The target was pyridoxamine 5'-phosphate oxidase from Mycobacteroides franklinii.

Target sequence: MPLAPELVDFVTKHPDAAMITLRDNGTPHMARIEICVVDGRLRATGAPNLVRTRNLRRDPRCSLFVFGPHPFWLGLETEATITEGDVGQDLIQLLRARHGTGPAGTVLAHDDKLGHDRPYPEAEYVTHARVNQLLIYDFGVLKAYGNYVPA

Starting minibinder: SEQEARARKSLREYIAQVRKILAEAKGGSPEQRKQAALELKFARELYETNLEPVLAGKSEDSDYPPF

The two are predicted to dock like this:
């Protein structure tokens, strides 16, 4: 099923979410995540050693709470799959959808030390993705609810 | 604990990765040494943001930077 246009519009405007996965004992784990829609797919960047990644390998159920300005919000119940391997170009595409287009030959990404986005040469970002075995979460939306359709 | 065991495994993997990068750069061309420096930079940045806080008991999980 293609994603509803109002869902795509809301996520594009409001990429910040809480990501909820299930621990082996069934209790929730919660963490911040930035999401986007690329080629009709709801996606985000991940890494192999995160608690959320281990949880998803065991149990693909994943909820997202997308923060809009009061009173807008979007709840998503999903089944997540993990795309791994040579994902550098997929990640560049994802970052461009998330952060926009930067100077030629670069991708914009958040620098935690600066606290804001800055350009990275594409080749450097691909190196980062390979060295750190970055991966992609694909969220298959099962339910969407909340207050995310403007009047 | 399972979290502590995972963090120790990740630390061993990080150390092994650093050793591999250094071994591959030994006796290499200037381009190979520059590439190795870049690889070490990114591996260290991931260690500092995601693994080091867990090992220090300051975090269970941290958001992976999209940089």
């Amino acid at each position: 099923m293609p994603l509803a246009p109002e869902l795509v519009d809301f996520v594009t405007k409001h990429p910040d979410a809480a990501m909820i996965t299930l621990r082996d004992n069934g209790t929730p784990h919660m963490a911040r995540i930035e999401i986007c829609v690329v080629d009709g797919r709801l996606r985000a960047t991940g890494a192999p050693n995160l608690v959320r990644t281990r949880n998803l390998r065991r149990d693909p159920r994943c909820s997202l709470f997308v923060f809009g300005p009061h009173p807008f919000w979007l709840g998503l119940e999903t089944e997540a799959t993990i795309t791994e391997g040579d994902v550098g170009q997929d990640l560049i595409q994802l970052l461009r959808a998330r952060h926009g287009t930067g100077p030629a030959g670069t991708v914009l990404a958040h620098d935690d030390k600066l606290g804001h986005d800055r350009p990275y040469p594409e080749a450097e970002y691909v190196t980062h993705a390979r060295v750190n075995q970055l991966l992609i979460y694909d969220f298959g939306v099962l339910k969407a609810y909340g207050n995310y359709v403007p009047a | 604990s399972e979290q502590e065991a995972r963090a120790r495994k990740s630390l061993r993997e990080y150390i092994a990765q650093v050793r591999k990068i250094l071994a591959e750069a030994k006796g290499g061309s200037p381009e190979q040494r520059k590439q190795a420096a870049l690889e070490l930079k990114f591996a260290r940045e991931l260690y500092e943001t995601n693994l080091e806080p867990v090992l220090a008991g300051k975090s269970e999980d941290s958001d992976y930077p999209p940089f």

Every structure here was computed, and every statement about binding was inferred from those models, with nothing measured.

The first round, D61W + Y64S, made predicted binding much weaker. In the binder's C-terminal loop, Asp61 had formed a salt bridge with target Arg52 and rested against His29, Leu50 and Val51, while Tyr64 only grazed Leu50. The variant could not be placed reliably on the target. Either the bulky indole or the missing tyrosine ring could have upset the loop, and the starting design remained the working design.

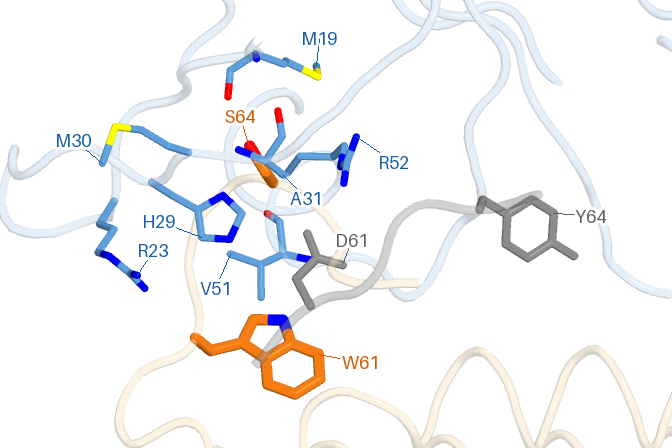
D61W + Y64S laid onto the earlier pose near target His29, Val51 and Arg52, with old side chains gray, new ones orange and target residues blue. Throughout, dashed lines are the polar contacts of just the one model drawn; a bond that most other predictions lack is treated as absent in the text.

D61S alone left predicted affinity essentially unchanged and was not kept. Serine made no lasting contact, but the binder shifted, bringing its Phe42 against target Thr127 and Val131 and its Glu45 against Lys113, which may have compensated. Losing the aspartate was therefore unlikely to be the whole explanation for the first round.

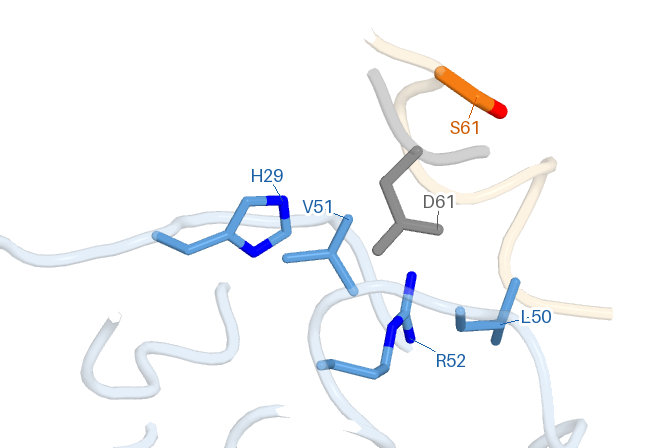
D61S beside target His29, Leu50, Val51 and Arg52.

R6D also made no appreciable difference to predicted binding. Arg6, in the binder's first helix, had lain against target Arg54, putting two positive charges together. Aspartate preserved the packing and added a salt bridge, yet earned no place in the working design. Water may have screened this pair enough that its charges mattered little.

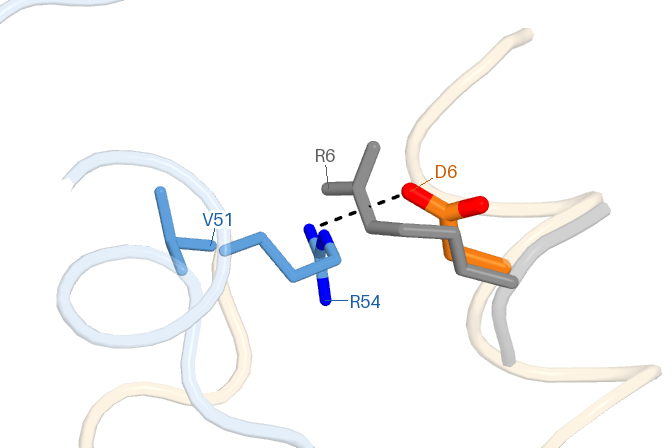
R6D near target Val51 and Arg54.

With Q35R, predicted binding was weaker. Gln35, in the binder's second helix, had hydrogen-bonded to target Thr127, and the arginine variant had no dependable pose. A longer, positive side chain may have been a poor substitute so near target Arg130.

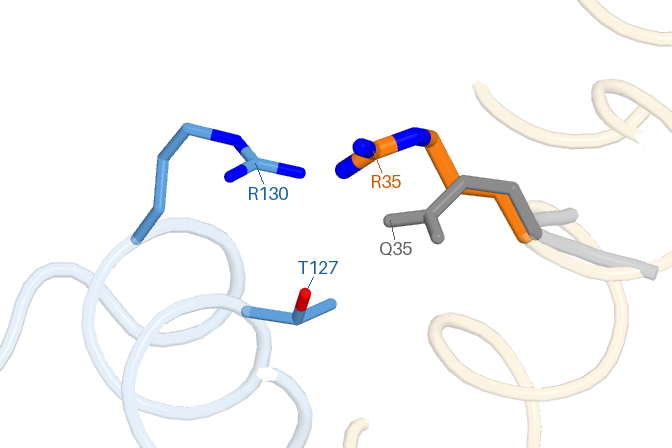
Q35R next to target Thr127 and Arg130.

E60R was expected to enhance affinity greatly, and it became the working design. The binder's loop gave up a salt bridge from Glu60 to target Arg23, and the arginine merely brushed Val51. The binder also moved: Phe42 gained packing against target Tyr120, Thr127 and Val131 while losing a backbone hydrogen bond to Asn132, and Arg6 left target Arg54. The benefit probably came through this reseating, although a partly similar shift with D61S had brought none.

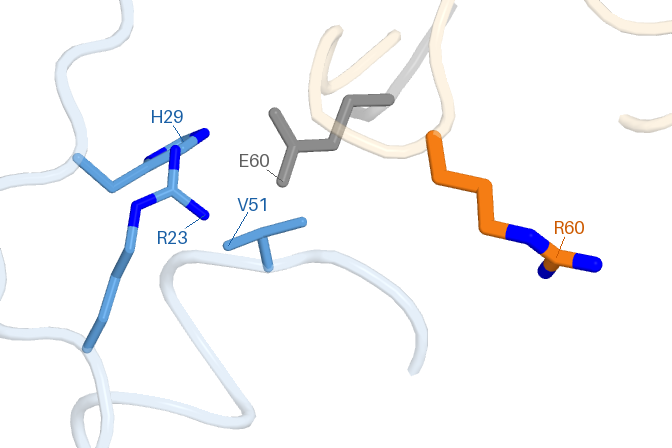
E60R with target Arg23, His29 and Val51.

Predicted affinity fell with L46A. Leu46, on the binder's second helix, had packed against target Asn132, which alanine could scarcely reach. Binder Phe42 recovered its backbone hydrogen bond to Asn132 but lost Val131, and binder Phe67 came away from target Thr45 and Gly46. The leucine seemed to help seat both aromatic residues, and it stayed.

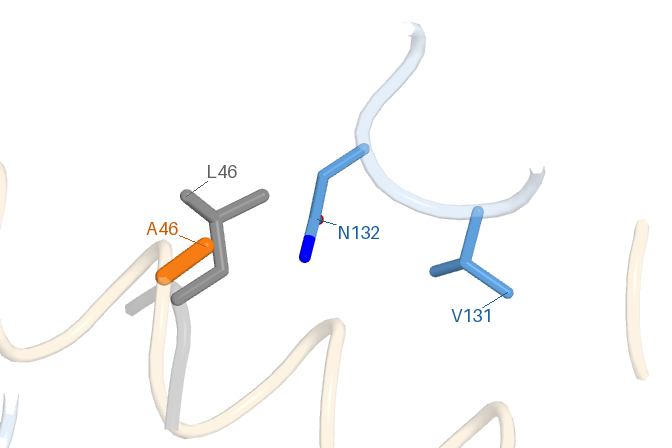
L46A opposite target Val131 and Asn132.

S10A gave stronger predicted binding and was carried forward. Neither serine nor alanine at this position in the binder's first helix held any persistent contact with the target, so the interface offered no explanation. Alanine favors helices more than serine does and may have steadied the fold.

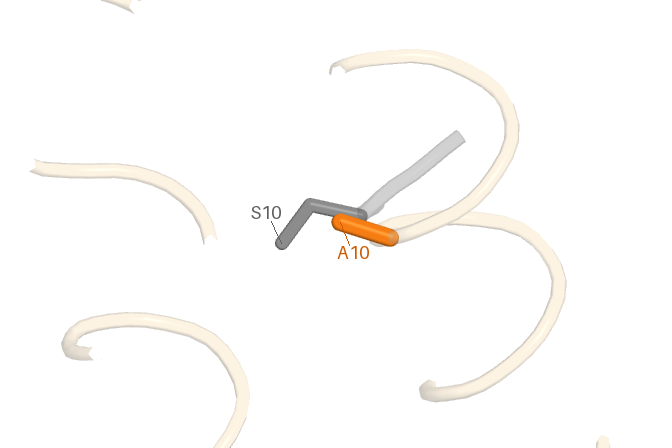
S10A, with no target residue close enough to be drawn.

Tried again in the working design that now held Ala10, L46A was once more expected to reduce affinity. Packing on target Asn132 again dwindled to a glancing touch, and new contacts from binder Thr49 and Pro65 to target Asp112 did not make up for it. The same result in two backgrounds argued for the leucine's bulk.

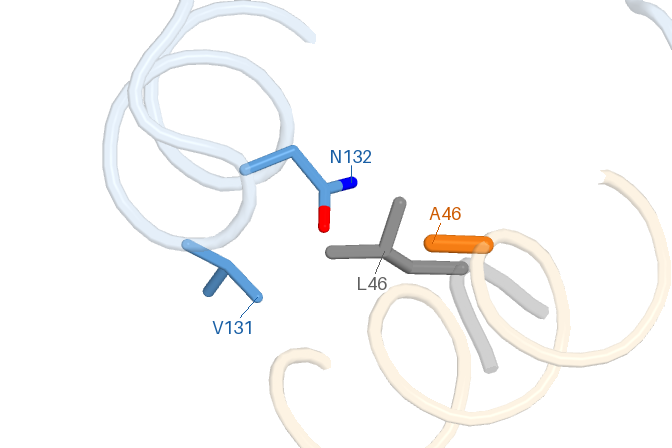
L46A in the Ala10 background, near target Val131 and Asn132.

E39Y weakened predicted binding sharply. From the second helix, binder Glu39 had paired its carboxylate with target Arg130 and packed against Val131. Tyrosine could not supply that charge and needed more room, which may be why no trustworthy pose emerged.

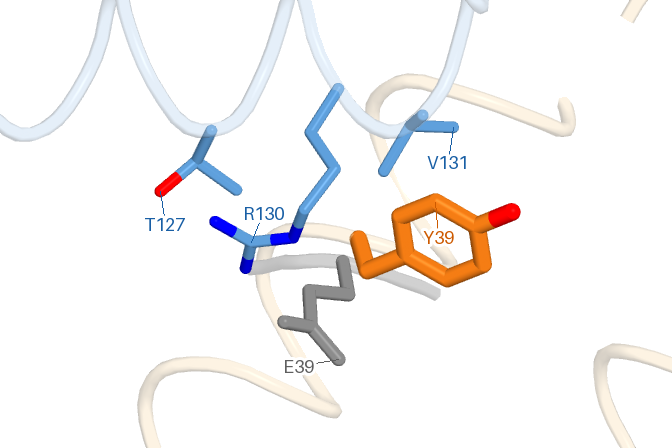
E39Y laid onto the earlier pose beside target Thr127, Arg130 and Val131.

For L46I + P66F, predicted binding was far weaker. Binder Leu46 and the loop residue Pro66 had both leaned on target Asn132, with the proline also touching Ala47, and the variant's position was uncertain. Isoleucine branches close to the helix backbone, while phenylalanine is larger than proline and frees a constrained loop. Either replacement could have been responsible.

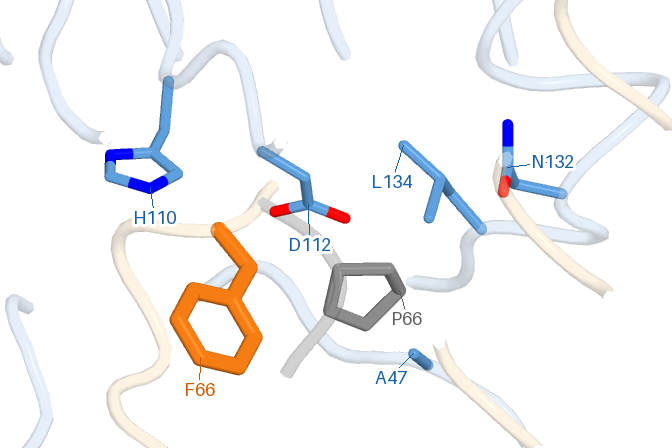
P66F among target Ala47, His110, Asp112, Asn132 and Leu134.

E52Q had a neutral effect on predicted affinity and was set aside. This position in the binder's second helix had no regular partner on the target as either acid or amide. Binder Thr49 picked up packing against target Asp112, with no evident benefit.

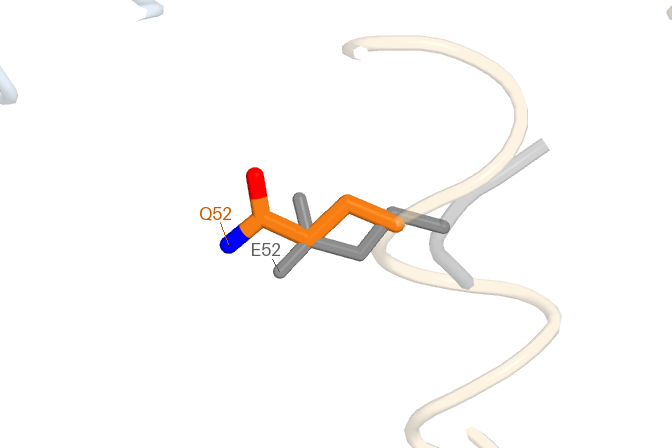
E52Q, with no target residue within drawing range.

R60D was expected to reduce affinity substantially. In the working design, binder Arg60 sat near target Arg54, so an acid might have seemed suitable, but the short aspartate formed no salt bridge and only skimmed Val51. Binder Phe42 lost target Thr127 and Val131, and binder Glu45 lost Lys113. Those losses apparently outweighed Phe42's regained backbone hydrogen bond to Asn132 and new packing of binder Pro66 on target Gly46 and Leu134.

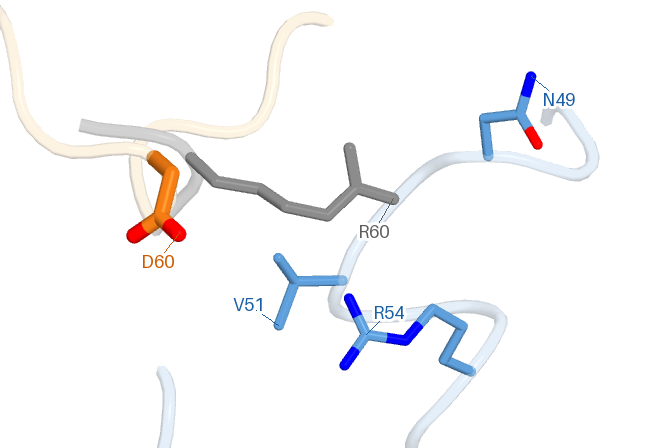
R60D near target Asn49, Val51 and Arg54.

Q17E + E48D brought a large drop in predicted affinity. Gln17, in the binder's first helix, had hydrogen-bonded to the backbone of target Val131, whereas glutamate hardly touched that residue. In the second helix, Asp48 retained the salt bridge that Glu48 had made with target Lys113. The lost amide was the likelier cause, since a carboxylate cannot donate a hydrogen bond, but the replacements were not separated. A new hydrogen bond from binder Lys9 to target Asn49 did not rescue the pair.

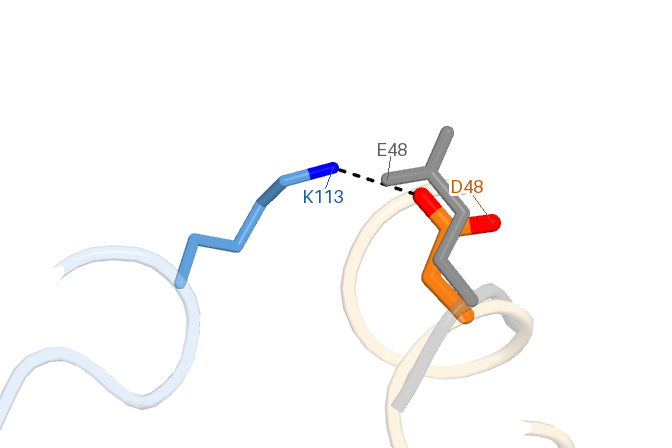
E48D facing target Lys113.

Predicted binding was also much weaker with E45L. Glu45, in the binder's second helix, had packed against target Lys113. Leucine found no stable partner, and the binder changed position. A polar, negative side chain probably suited the lysine's surroundings better, even though no salt bridge had been evident.

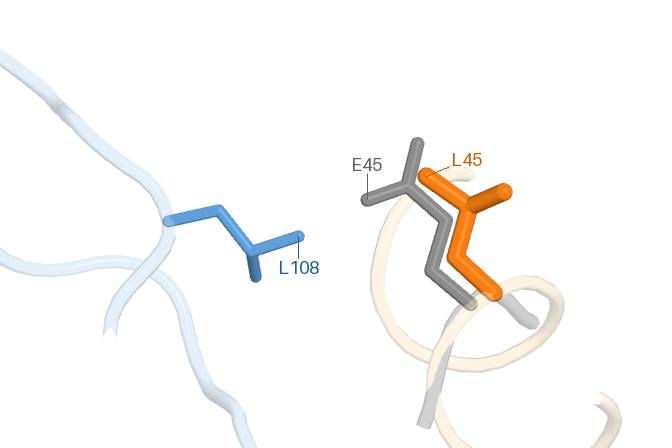
E45L near target Leu108, with the old binder laid onto the new pose.

F42S + E48Y was expected to reduce affinity severely. Binder Phe42 had nestled among target Tyr120, Glu124, Thr127, His128 and Val131, a surface that serine was too small to cover, and tyrosine removed the charge that Glu48 offered target Lys113. No convincing pose remained. Losing the phenyl ring was a plausible main cause, though the two effects could not be told apart.

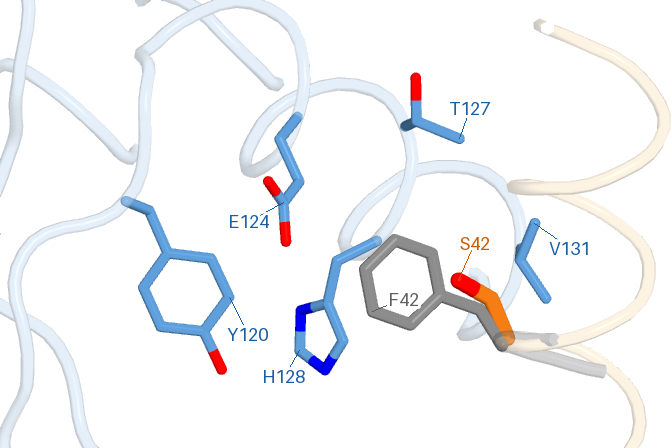
F42S laid onto the earlier pose among target Tyr120, Glu124, Thr127, His128 and Val131.

The pair Q35Y + A43Y left predicted binding far weaker. On the binder's second helix, Gln35 had supplied the hydrogen bond to target Thr127, and Ala43 had lightly touched Val131. The variant did not settle into a credible complex. Either ring may have crowded the facing target helix, which at position 35 would agree with the earlier arginine result.

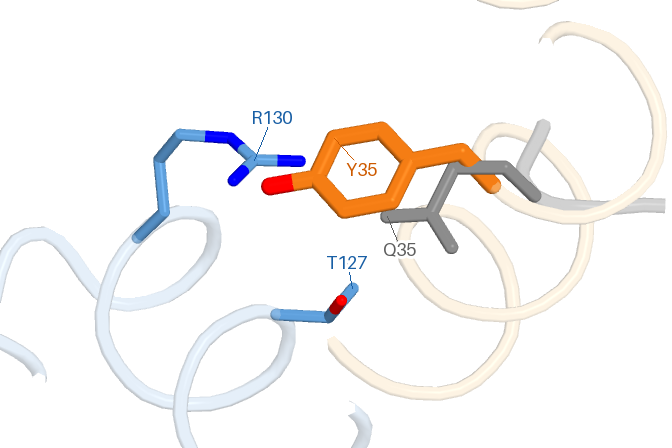
Q35Y laid onto the earlier pose beside target Thr127 and Arg130.

With F42T + P66H, predicted affinity again fell steeply. Threonine took away the binder's broad aromatic contact with the target helix around His128, and histidine replaced the proline that had fitted against target Ala47 and Asn132. The pose was too uncertain to interpret. Both positions had now figured twice in large losses, but neither had been changed alone.

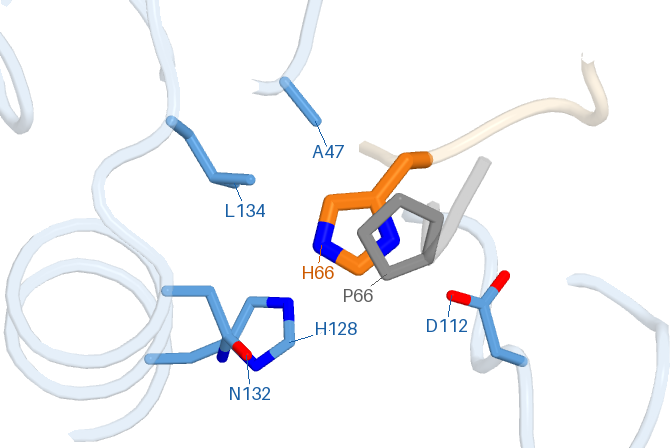
P66H near target Ala47, Asp112, His128, Asn132 and Leu134.

Q17M was expected to reduce affinity. Methionine packed on target Val131 but lacked the glutamine's hydrogen bond to its backbone. Binder Arg6 also returned to the like-charged target Arg54, and binder Asp61 lost a backbone hydrogen bond to target His29. Taken with the glutamate variant, this suggested that position 17 needed a hydrogen-bond donor more than added packing.

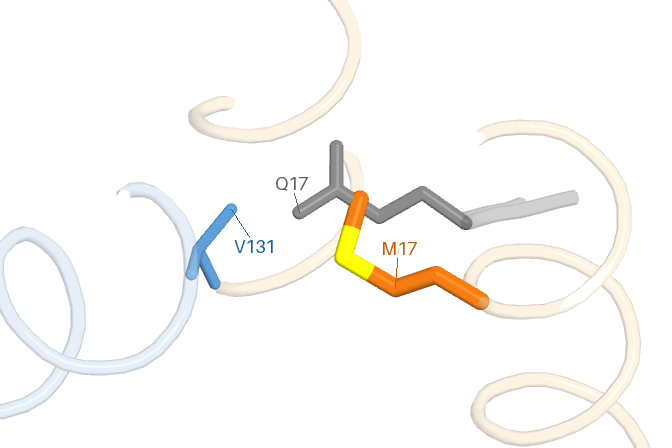
Q17M against target Val131.

E52Q + R60E produced stronger predicted binding and became the working design. Binder Gln52 still had no lasting contact, but Glu60 turned the like-charge encounter with target Arg54 into a salt bridge. Binder Asp61 also gained packing on target His29, and binder Pro65 on Asp112. Since E52Q alone had been neutral, R60E probably contributed most, with glutamate reaching where aspartate had not. Glutamate had been less favorable than arginine in the starting design, where it paired with target Arg23, so its value seemed to depend on the pose and the rest of the sequence.

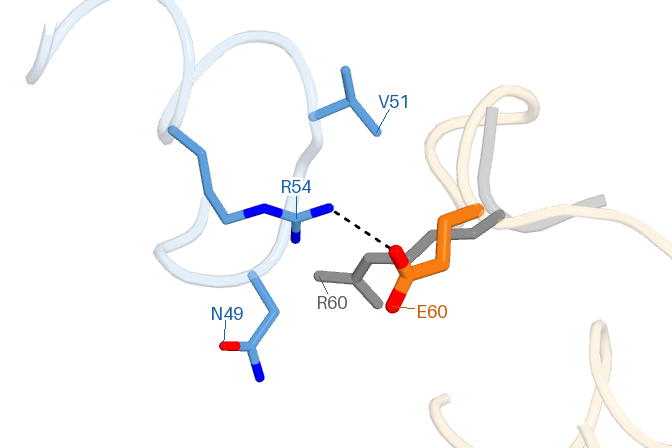
R60E near target Asn49, Val51 and Arg54.

That design was the best overall, with a confidently modelled interface and much stronger predicted binding than the start. Because position 60 had returned to glutamate, it differed only by S10A + E52Q. Neither residue held a steady contact with the target, so their influence was presumably indirect.

Final minibinder: SEQEARARKALREYIAQVRKILAEAKGGSPEQRKQAALELKFARELYETNLQPVLAGKSEDSDYPPF

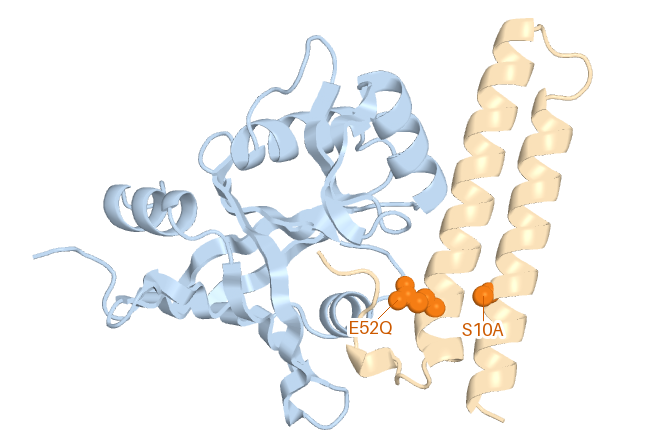
The final complex, with the target pale blue, the binder pale orange and the side chains that differ from the start as orange spheres.

The predictions favored a binder that lay closely along the target helix running from Glu124 to Asn132. There, aromatic Phe42 made the broadest contact, flanked by Leu38 and by Leu46 with enough bulk to reach target Asn132. Around them, the preferred binder residues were amides at 17 and 35, for the target's Val131 backbone and Thr127, and glutamates at 39, 45 and 48, facing target Arg130 and Lys113. Helix-forming alanine was favored at binder position 10.

In the binder's loop, the final model paired Glu60, Asp61 and Asp63 with target Arg54, Arg23 and Arg52, respectively. Binder Phe67, never varied, packed on target Thr45, Gly46, Ala47, Leu50 and Leu134 and made a backbone hydrogen bond with Glu34. The predictions disfavored alanine at binder position 46, aspartate at 60, and the bulky or nonpolar substitutes tried at 17, 35, 39 and 45. From paired replacements only, they also cautioned against shrinking Phe42 or exchanging Pro66. An extra salt bridge was not enough in itself, and charges appeared most useful when the helix packing stayed intact.